# Nanobody mutations at the surface of an ANTAR domain-containing protein

The target was an ANTAR domain-containing protein from Pseudomonadota, and the sequence used may represent just one domain of it.

Target sequence: MSSAPSLLRELKGLRVLVIHPVDAEARVVLDQLQRIGCIVEQCWPVPERLPEDTDVVLLAVELSQRLNTQSLVEGLSEQAPPIIAVVGYENPSMLQLVLETQPAAVIERPLRPFGLLTQLLMARAAWRARIDMLAQLRKLQTRQPAVSKISMAKALLMARHRIGENDAHRRLQRDAMASRSSMEAVAQSIIDAGLPPTSE

Starting nanobody: EVQLVESGGGLVQPGRSLTLSCAASGFIVEYARLGWYRQAPGKQRELVAAIFRGNTKYADSVKGRFTISRDNAKNSIYLQMNSLRPEDTALYYCARIQRGLFGDYYVWGQGTQVTVSS

In silico complex, binder last:
């Protein structure tokens, strides 16, 4: 939904690690990323680990670096930045190595500056969506015990007073209001009174 | 292959100047973190000056006397050392600095000796 200037603003300050051999193609790409406002670092051969605060990795996939590439990828965390793989199309034996990097995007040579910018934006957007989803999953996991407590308390009230679920819910609401407590706290009190302790 | 080759060391009198050079190959100096380190006999290797993009950093003991610079066309960095003191006597190393999560690691040159004596 962003305009073109807003999209380029997202690239400004982006920390890009370019793991690529020294050649004229690399120089053009590095210079272009710097002109856009990225914080660009180049290295070769493939490092053992990523520098801290790397936002995106542009990785030249080469068989001469197979072991180093496999080692780098094995060390990446779930929070690792996206990898954009750069490949020579003419060598199908490299396909397995490319897939092992689990790349967010694959770019065939020759590198084109506009296509690279598009892939950077797309890789970052996808990475952000994944990180946000993981955060939401953690929130859901931490809220599950409260829902279970409320359900158990209702079941206890239903059994003891021979009432329906709606009446049990209303009882919990009334008791929470009367005691100025959360529904979860009232549910816990009912559970404690109605169940023996699970341990001493 | 990554290589760093230092040159320009020698014997100089106190108060004089010396320029060290470091020619790099196998990576692009303009987009790398590099520095000069020194090691005096019996002491630990210490940072003298570092450069990345347009930013420089200096050890307190050399501020105002030493200047690090970069020549992207020659893929090289330099250390201009002015007002040299006997305490500056050390083996000087050029290094590529790779920052990591659990600390930095380095690719070192072989070093060039600087001796300042009266």
């Amino acid at each position: 939904m962003s305009s073109a200037p807003s999209l380029l603003r997202e690239l400004k300050g982006l920390r890009v690690l370019v793991i690529h051999p020294v050649d004229a193609e690399a120089r053009v790409v590095l210079d272009q990323l710097q002109r856009i406002g990225c914080i660009v670092e180049q290295c070769w051969p493939v490092p053992e680990r990523l520098p801290e605060d790397t936002d995106v990795v542009l990785l030249a996939v080469e068989l001469s670096q197979r072991l180093n590439t496999q080692s780098l990828v094995e060390g990446l965390s779930e929070q690792a930045p996206p990898i954009i793989a750069v490949v020579g199309y003419e060598n199908p034996s490299m396909l397995q190595l490319v897939l092992e990097t689990q790349p967010a995007a694959v770019i065939e040579r020759p590198l084109r500056p506009f296509g690279l910018l598009t892939q950077l934006l797309m890789a970052r957007a996808a990475w952000r969506a994944r990180i946000d989803m993981l955060a939401q999953l953690r929130k859901l996991q931490t809220r599950q015990p409260a829902v279970s407590k409320i359900s158990m308390a209702k079941a206890l009230l239903m059994a003891r007073h021979r009432i329906g679920e709606n009446d049990a819910h209303r009882r919990l609401q009334r008791d929470a209001m009367a005691s100025r407590s959360s529904m979860e706290a009232v549910a816990q009190s009912i559970i404690d009174a109605g169940l023996p302790p699970t341990s001493e | 292959e990554v290589q760093l080759v230092e040159s320009g060391g020698g014997l100089v009198q106190p108060g004089r100047s010396l320029t060290l050079s470091c020619a790099a190959s196998g990576f692009i100096v303009e987009y790398a973190r590099l520095g000069w380190y020194r090691q005096a006999p019996g002491k630990q290797r210490e940072l003298v000056a570092a450069i990345f993009r347009g930013n420089t950093k200096y050890a307190d003991s050399v501020k105002g006397r030493f200047t690090i610079s970069r020549d992207n066309a020659k893929n090289s960095i330099y250390l201009q050392m002015n007002s040299l003191r006997p305490e500056d006597t050390a083996l000087y190393y050029c290094a590529r600095i790779q920052r990591g999560l659990f600390g930095d690691y380095y690719v070192w040159g072989q070093g060039t000796q600087v001796t300042v004596s009266s």

The site centred on a target strand running from I39 to C43. It also took in helix residues R27, L30, D31 and Q34, and loop residues including V22, C38, W44 and the stretch from R49 to D53. Residues are numbered sequentially along each chain, without an antibody numbering scheme, and every mutation was in the binder. All structures and binding effects described here were computed, not measured.

## 1. Q98->F + L101->Y

In the starting binder's CDR3 loop, Q98 only grazed target E41, C43 and P51, while L101 had no stable contact. Together, the mutations were predicted to strengthen binding greatly, and both were carried forward into the best design so far.

F98 still made only glancing contact, but Y101 rested against target E52. Nearby, binder R96 traded a hydrogen bond to the target's W44 backbone for a salt bridge with E41, a hydrogen bond to the Q42 backbone and packing against C43. This rearrangement may explain much of the gain, although neither mutation was tested alone.

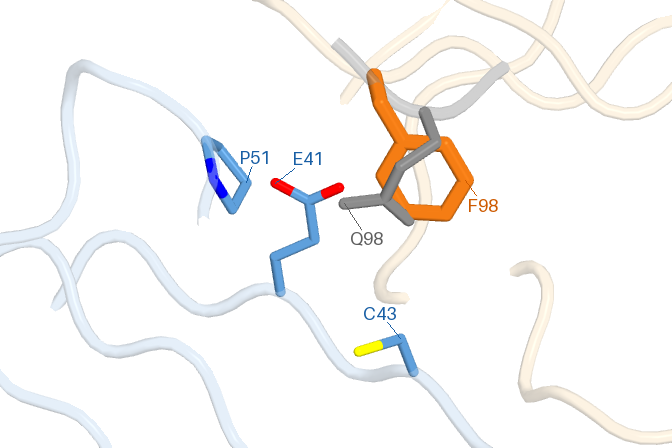
Q98->F beside target E41, C43 and P51, with the old side chain gray, the new one orange and target residues blue. In every panel, a dashed line is a polar contact in that particular model; the text counts only contacts that most of the models share.

## 2. R96->N

Binder R96 now engaged target E41, Q42 and C43. With asparagine in its place, the modelled interaction became much weaker than that of the best design so far.

No reliable binding arrangement emerged. Asparagine is short and neutral, so it probably lacked both the reach and the charge to hold this strand.

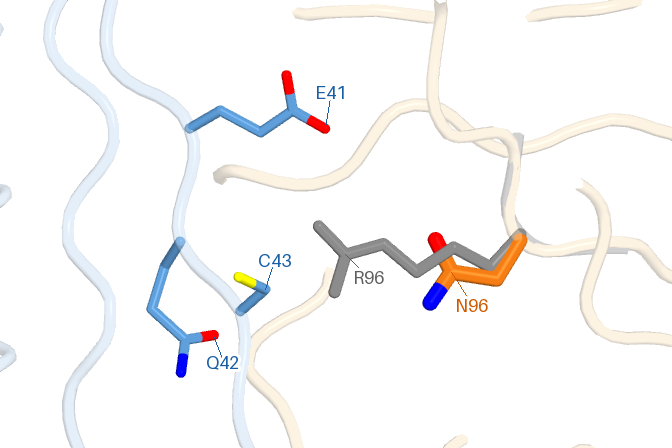
R96->N with target E41, Q42 and C43.

## 3. I28->L + R99->E

Binder I28, in CDR1, lay against target V22 and Q42 and made a backbone hydrogen bond to Q42. Binder R99, in CDR3, brushed target P51, E52 and D53. The pair of mutations was predicted to weaken binding.

L28 kept the hydrogen bond and the V22 contact but leaned on target R27 instead of Q42. E99 bonded backbone to backbone with target E52, while binder Y31 lost its hydrogen bond to the target's D31 backbone. Either altered CDR1 packing or a negative charge beside an acidic loop could have been responsible.

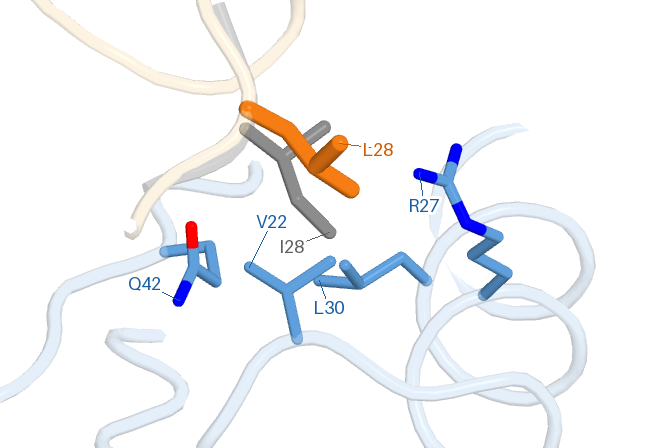
I28->L with target V22, R27, L30 and Q42.

## 4. Y31->F + Y105->H

In CDR1, binder Y31 nestled among target L30, Q34, V40, E41 and Q42 and hydrogen-bonded to D31. In CDR3, Y105 lay along target R49 and hydrogen-bonded to its backbone. The modelled interaction got weaker with these replacements.

F31 preserved most of the packing and a backbone pairing with target Q42 but, lacking a hydroxyl, made no bonds to D31. H105 had no lasting contact. These losses apparently outweighed a new backbone hydrogen bond from binder Y101 to target E52.

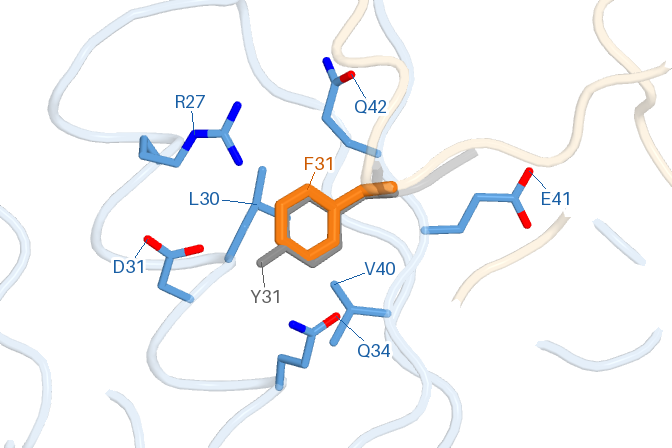
Y31->F among target residues including L30, D31, Q34 and Q42.

## 5. I28->A + Y105->E

Binder I28 contacted target V22 and Q42, and binder Y105 held target R49. Predicted binding weakened sharply when both were replaced.

The variant could not be placed on the target with confidence. Alanine removes most of a hydrophobic side chain and glutamate replaces an aromatic ring with a charge, so lost packing at either position was a plausible cause.

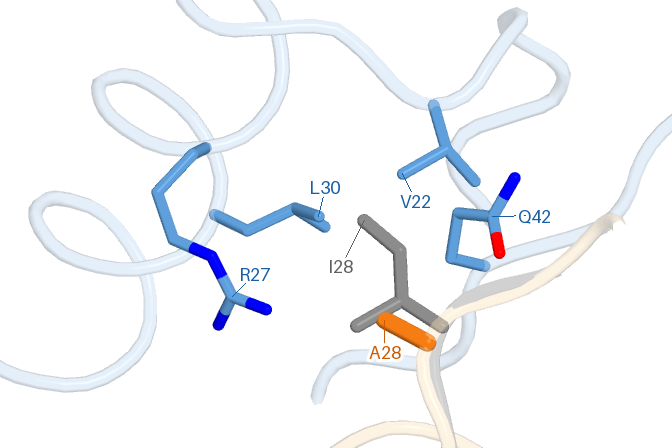
I28->A near target V22, R27, L30 and Q42.

## 6. F98->L + R99->N

These CDR3 neighbours touched the target only lightly, F98 at E41 and C43, and R99 at P51, E52 and D53. Changing them was predicted to weaken binding.

L98 settled against target P51, N99 hydrogen-bonded to the target's E52 backbone, and binder R33 gained packing with target E41. However, binder R96 lost its salt bridge to E41, and packing disappeared between binder I28 and target Q42 and between binder Y101 and target E52. The new contacts seem to have cost more valuable ones elsewhere.

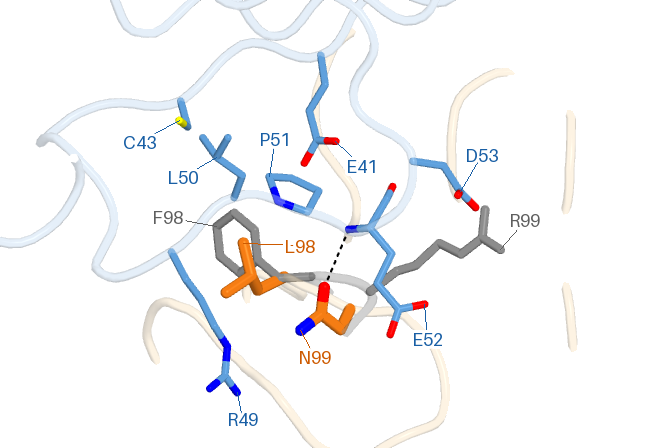
F98->L + R99->N with target E41, C43 and R49 through D53.

## 7. I28->T + Y105->E

The binder's isoleucine sat against target V22 and Q42, and its tyrosine against target R49. This combination gave a far weaker modelled interaction.

There was no trustworthy structure to inspect. Threonine is branched like isoleucine but smaller and more polar, which may suit V22 poorly. Since Y105->E was also present in step 5, that mutation could equally account for both results.

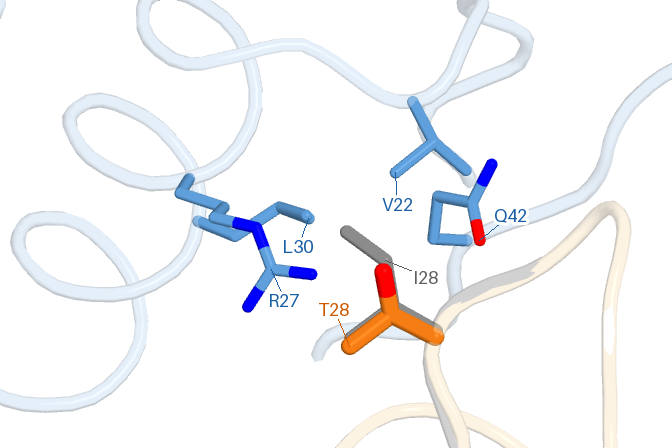
I28->T beside target V22, R27, L30 and Q42.

## 8. Y31->T

Binder Y31 spanned the target's helix and strand, from L30, D31 and Q34 across to V40, E41 and Q42. Threonine here was predicted to weaken binding severely.

The binder's position became uncertain. Threonine has a hydroxyl too, but probably could neither carry it out to target D31 nor fill the space left by the ring.

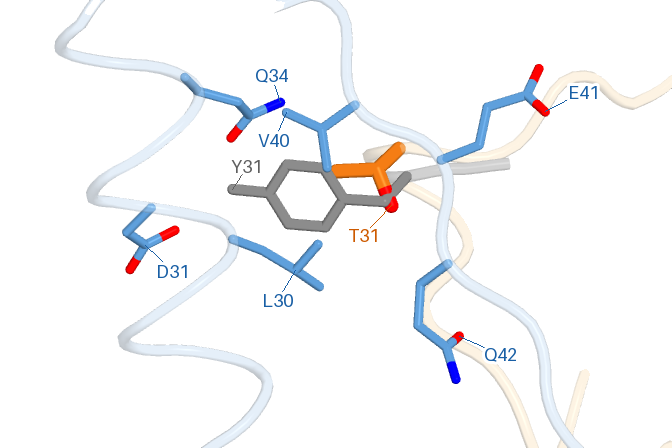
Y31->T with target L30, D31, Q34 and V40 through Q42.

## 9. Y105->D

Binder Y105 packed against target R49 and bonded to its backbone. With aspartate as the only change, the modelled interaction got much weaker.

D105 did form a salt bridge with R49, but binder Y31 lost packing with target E41 and Q42, and binder R33 lost its salt bridge to E41. A charge pair was apparently no substitute for the tyrosine, which may have helped seat the rest of the interface.

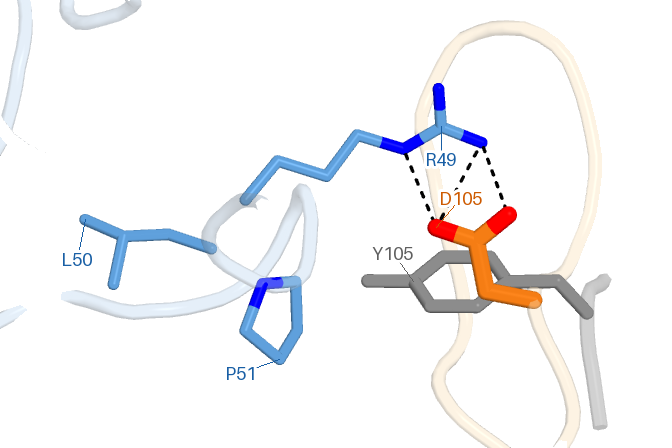
Y105->D with target R49, L50 and P51.

## 10. R96->H

Binder R96 paired with target E41, bonded to the Q42 backbone and lay against C43. Histidine was predicted to weaken binding.

H96 merely skimmed Q42 and C43, and binder Y31 lost its packing with Q42. Shorter than arginine and mostly uncharged, histidine probably could not sustain the salt bridge, although the penalty was milder than with asparagine.

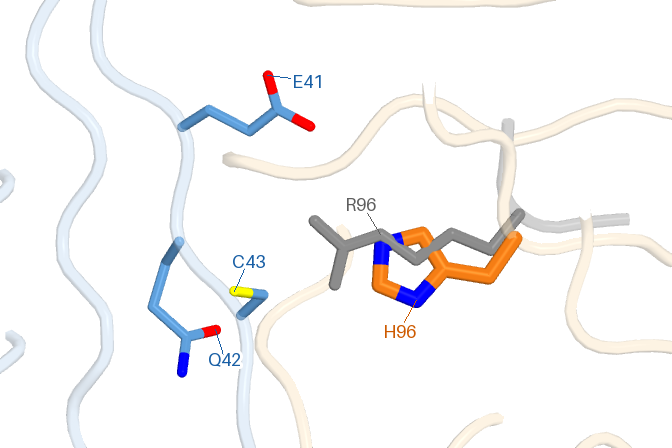
R96->H beside target E41, Q42 and C43.

## 11. I28->T + Y105->D

Binder I28 supplied packing at target V22 and Q42, as binder Y105 did at target R49. The modelled interaction became far weaker after these mutations.

No dependable complex was obtained. Y105->D had been very costly by itself in step 9, so this result said little about threonine at position 28.

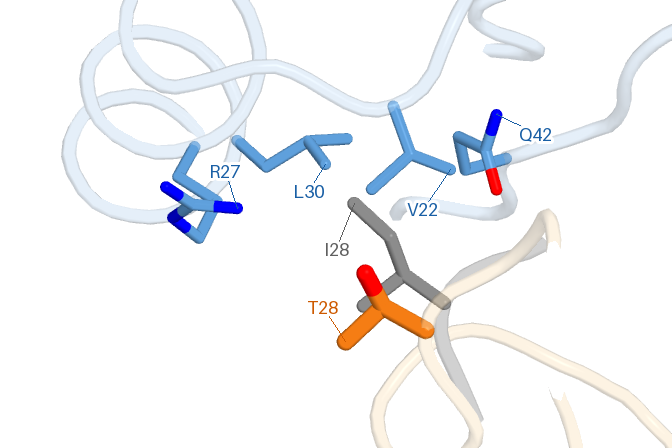
I28->T with target V22, R27, L30 and Q42.

## 12. A32->K

Binder A32 sat between Y31 and R33 in CDR1, just touching target E41. Lysine was predicted to weaken binding greatly.

The model gave no convincing placement. Although lysine could in principle pair with E41, there may have been too little room for its long side chain.

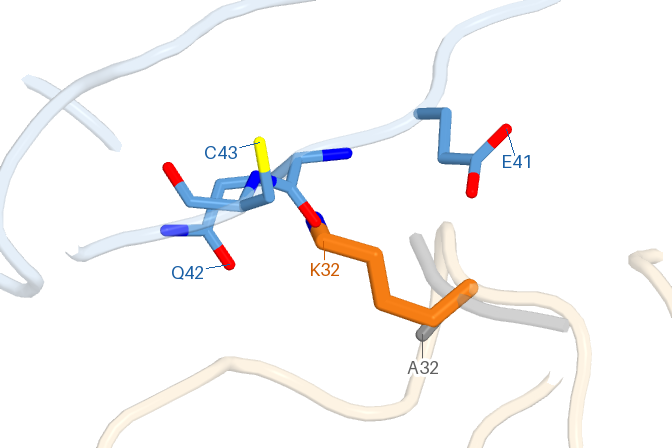
A32->K near target E41, Q42 and C43.

## 13. R33->K

In the best design so far, binder R33 formed salt bridges with target E41 and D53. Exchanging it for lysine made the modelled interaction weaker.

K33 retained the bridge to E41 but not to D53. The charge was unchanged, so arginine's broader, forked tip was probably better at spanning the acidic groups.

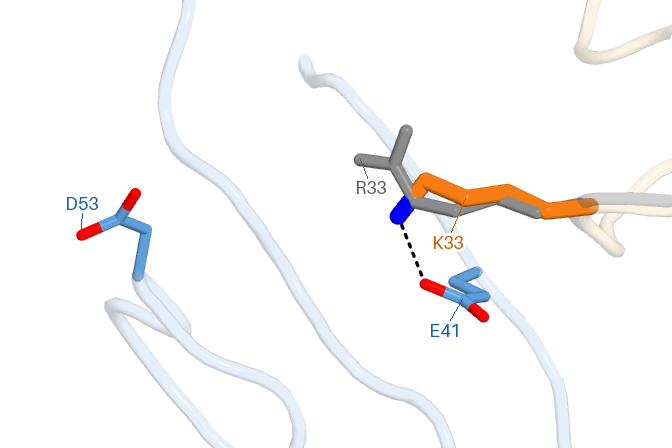
R33->K with target E41 and D53.

## 14. Y31->L

Binder Y31 combined packing across the target's helix and strand with hydrogen bonds to target D31. Predicted binding was far weaker with leucine.

Its contacts could not be assigned reliably. Taken with Y31->T, this suggested that neither hydrophobic bulk nor a short polar side chain could replace a flat ring tipped with a hydroxyl.

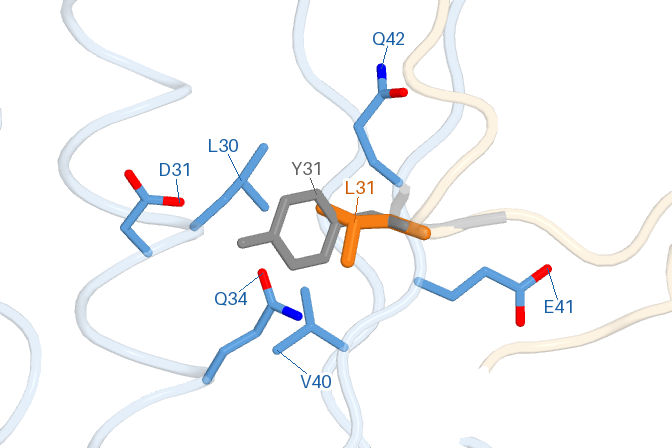
Y31->L among target L30, D31, Q34 and V40 through Q42.

## 15. A32->N + R96->E

Binder A32 grazed target E41, while binder R96 engaged E41, Q42 and C43. The two mutations were predicted to weaken binding drastically.

The binding geometry was left unresolved. Glutamate at position 96 would be expected to repel target E41, and asparagine might have crowded position 32, but their effects could not be separated.

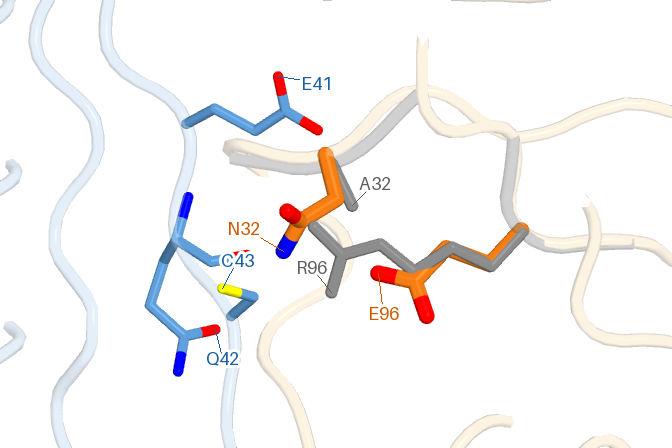
A32->N + R96->E with target E41, Q42 and C43.

## 16. F102->D

Binder F102, in CDR3, had no persistent contact with the target. The modelled interaction got stronger with aspartate, which joined F98 and Y101 in the best design so far.

D102 had no persistent contact either, so the contacts did not explain the gain. An indirect effect on the loop's shape was one possibility.

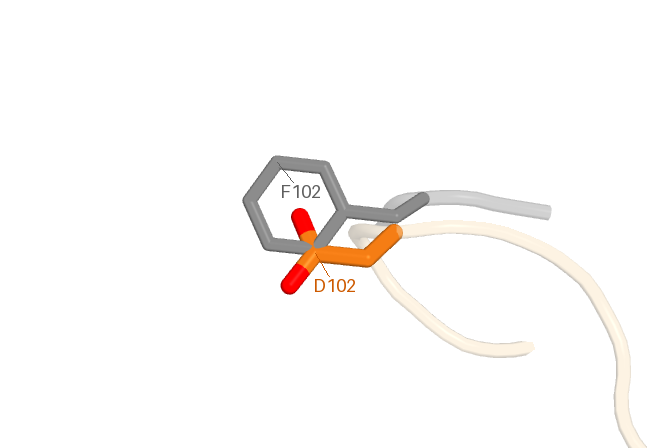
F102->D, with no target residue close enough to be drawn.

## 17. R53->P

Binder R53, in CDR2, hydrogen-bonded to the target's C38 backbone and rested on I39. Compared with the best design so far, now carrying D102, proline was predicted to weaken binding greatly.

P53 only brushed target V40. Binder F52 also lost contact with target I39, and binder R96 lost its salt bridge to target E41. Proline cannot donate a hydrogen bond, and its rigid ring may have distorted CDR2.

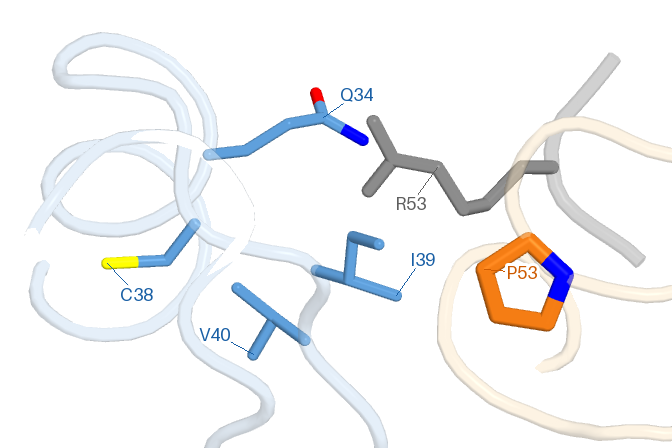
R53->P with target Q34, C38, I39 and V40.

## 18. R96->W

Binder R96 still held target E41, Q42 and C43. Tryptophan left the modelled interaction much weaker.

W96 packed against C43, and binder F52 gained contact with target E41, but the salt bridge and hydrogen bond at position 96 were gone. As with the other replacements here, losing arginine's polar contacts was the likely cause.

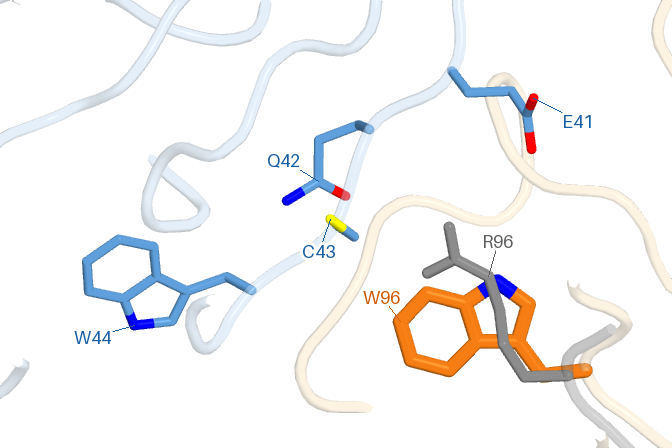
R96->W with target E41, Q42, C43 and W44.

## The final design and the target's preferences

The best design overall carried Q98->F + L101->Y + F102->D. It was predicted to bind much more strongly than the starting nanobody, and its interface was modelled with moderate confidence.

Final nanobody: EVQLVESGGGLVQPGRSLTLSCAASGFIVEYARLGWYRQAPGKQRELVAAIFRGNTKYADSVKGRFTISRDNAKNSIYLQMNSLRPEDTALYYCARIFRGYDGDYYVWGQGTQVTVSS

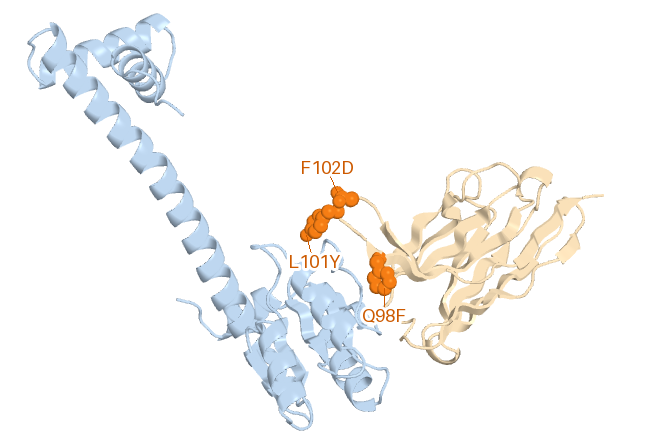
The whole final complex, with the target pale blue, the binder pale orange and side chains that differ from the start as orange spheres.

The predictions favored a binder that gripped the target strand around E41 to C43. That called for arginine at binder positions 33 and 96 to meet E41, and tyrosine at 31 to span helix and strand while bonding to target D31. On the flanks, they favored binder Y105 against target R49, and binder F52 and R53 against target I39. Isoleucine at 28, aromatic residues at 98 and 101, and arginine at 99 were supported only by paired mutations. In the final model, binder F98 lay against target C43, and binder R99 formed salt bridges with target E52 and D53. Aspartate was preferred to phenylalanine at 102 for reasons that remained unclear.

The predictions argued against removing the ring at binder position 31, putting lysine at 32 or proline at 53, replacing arginine at 96, or trading the tyrosine at 105 for an acid, even one able to form a salt bridge.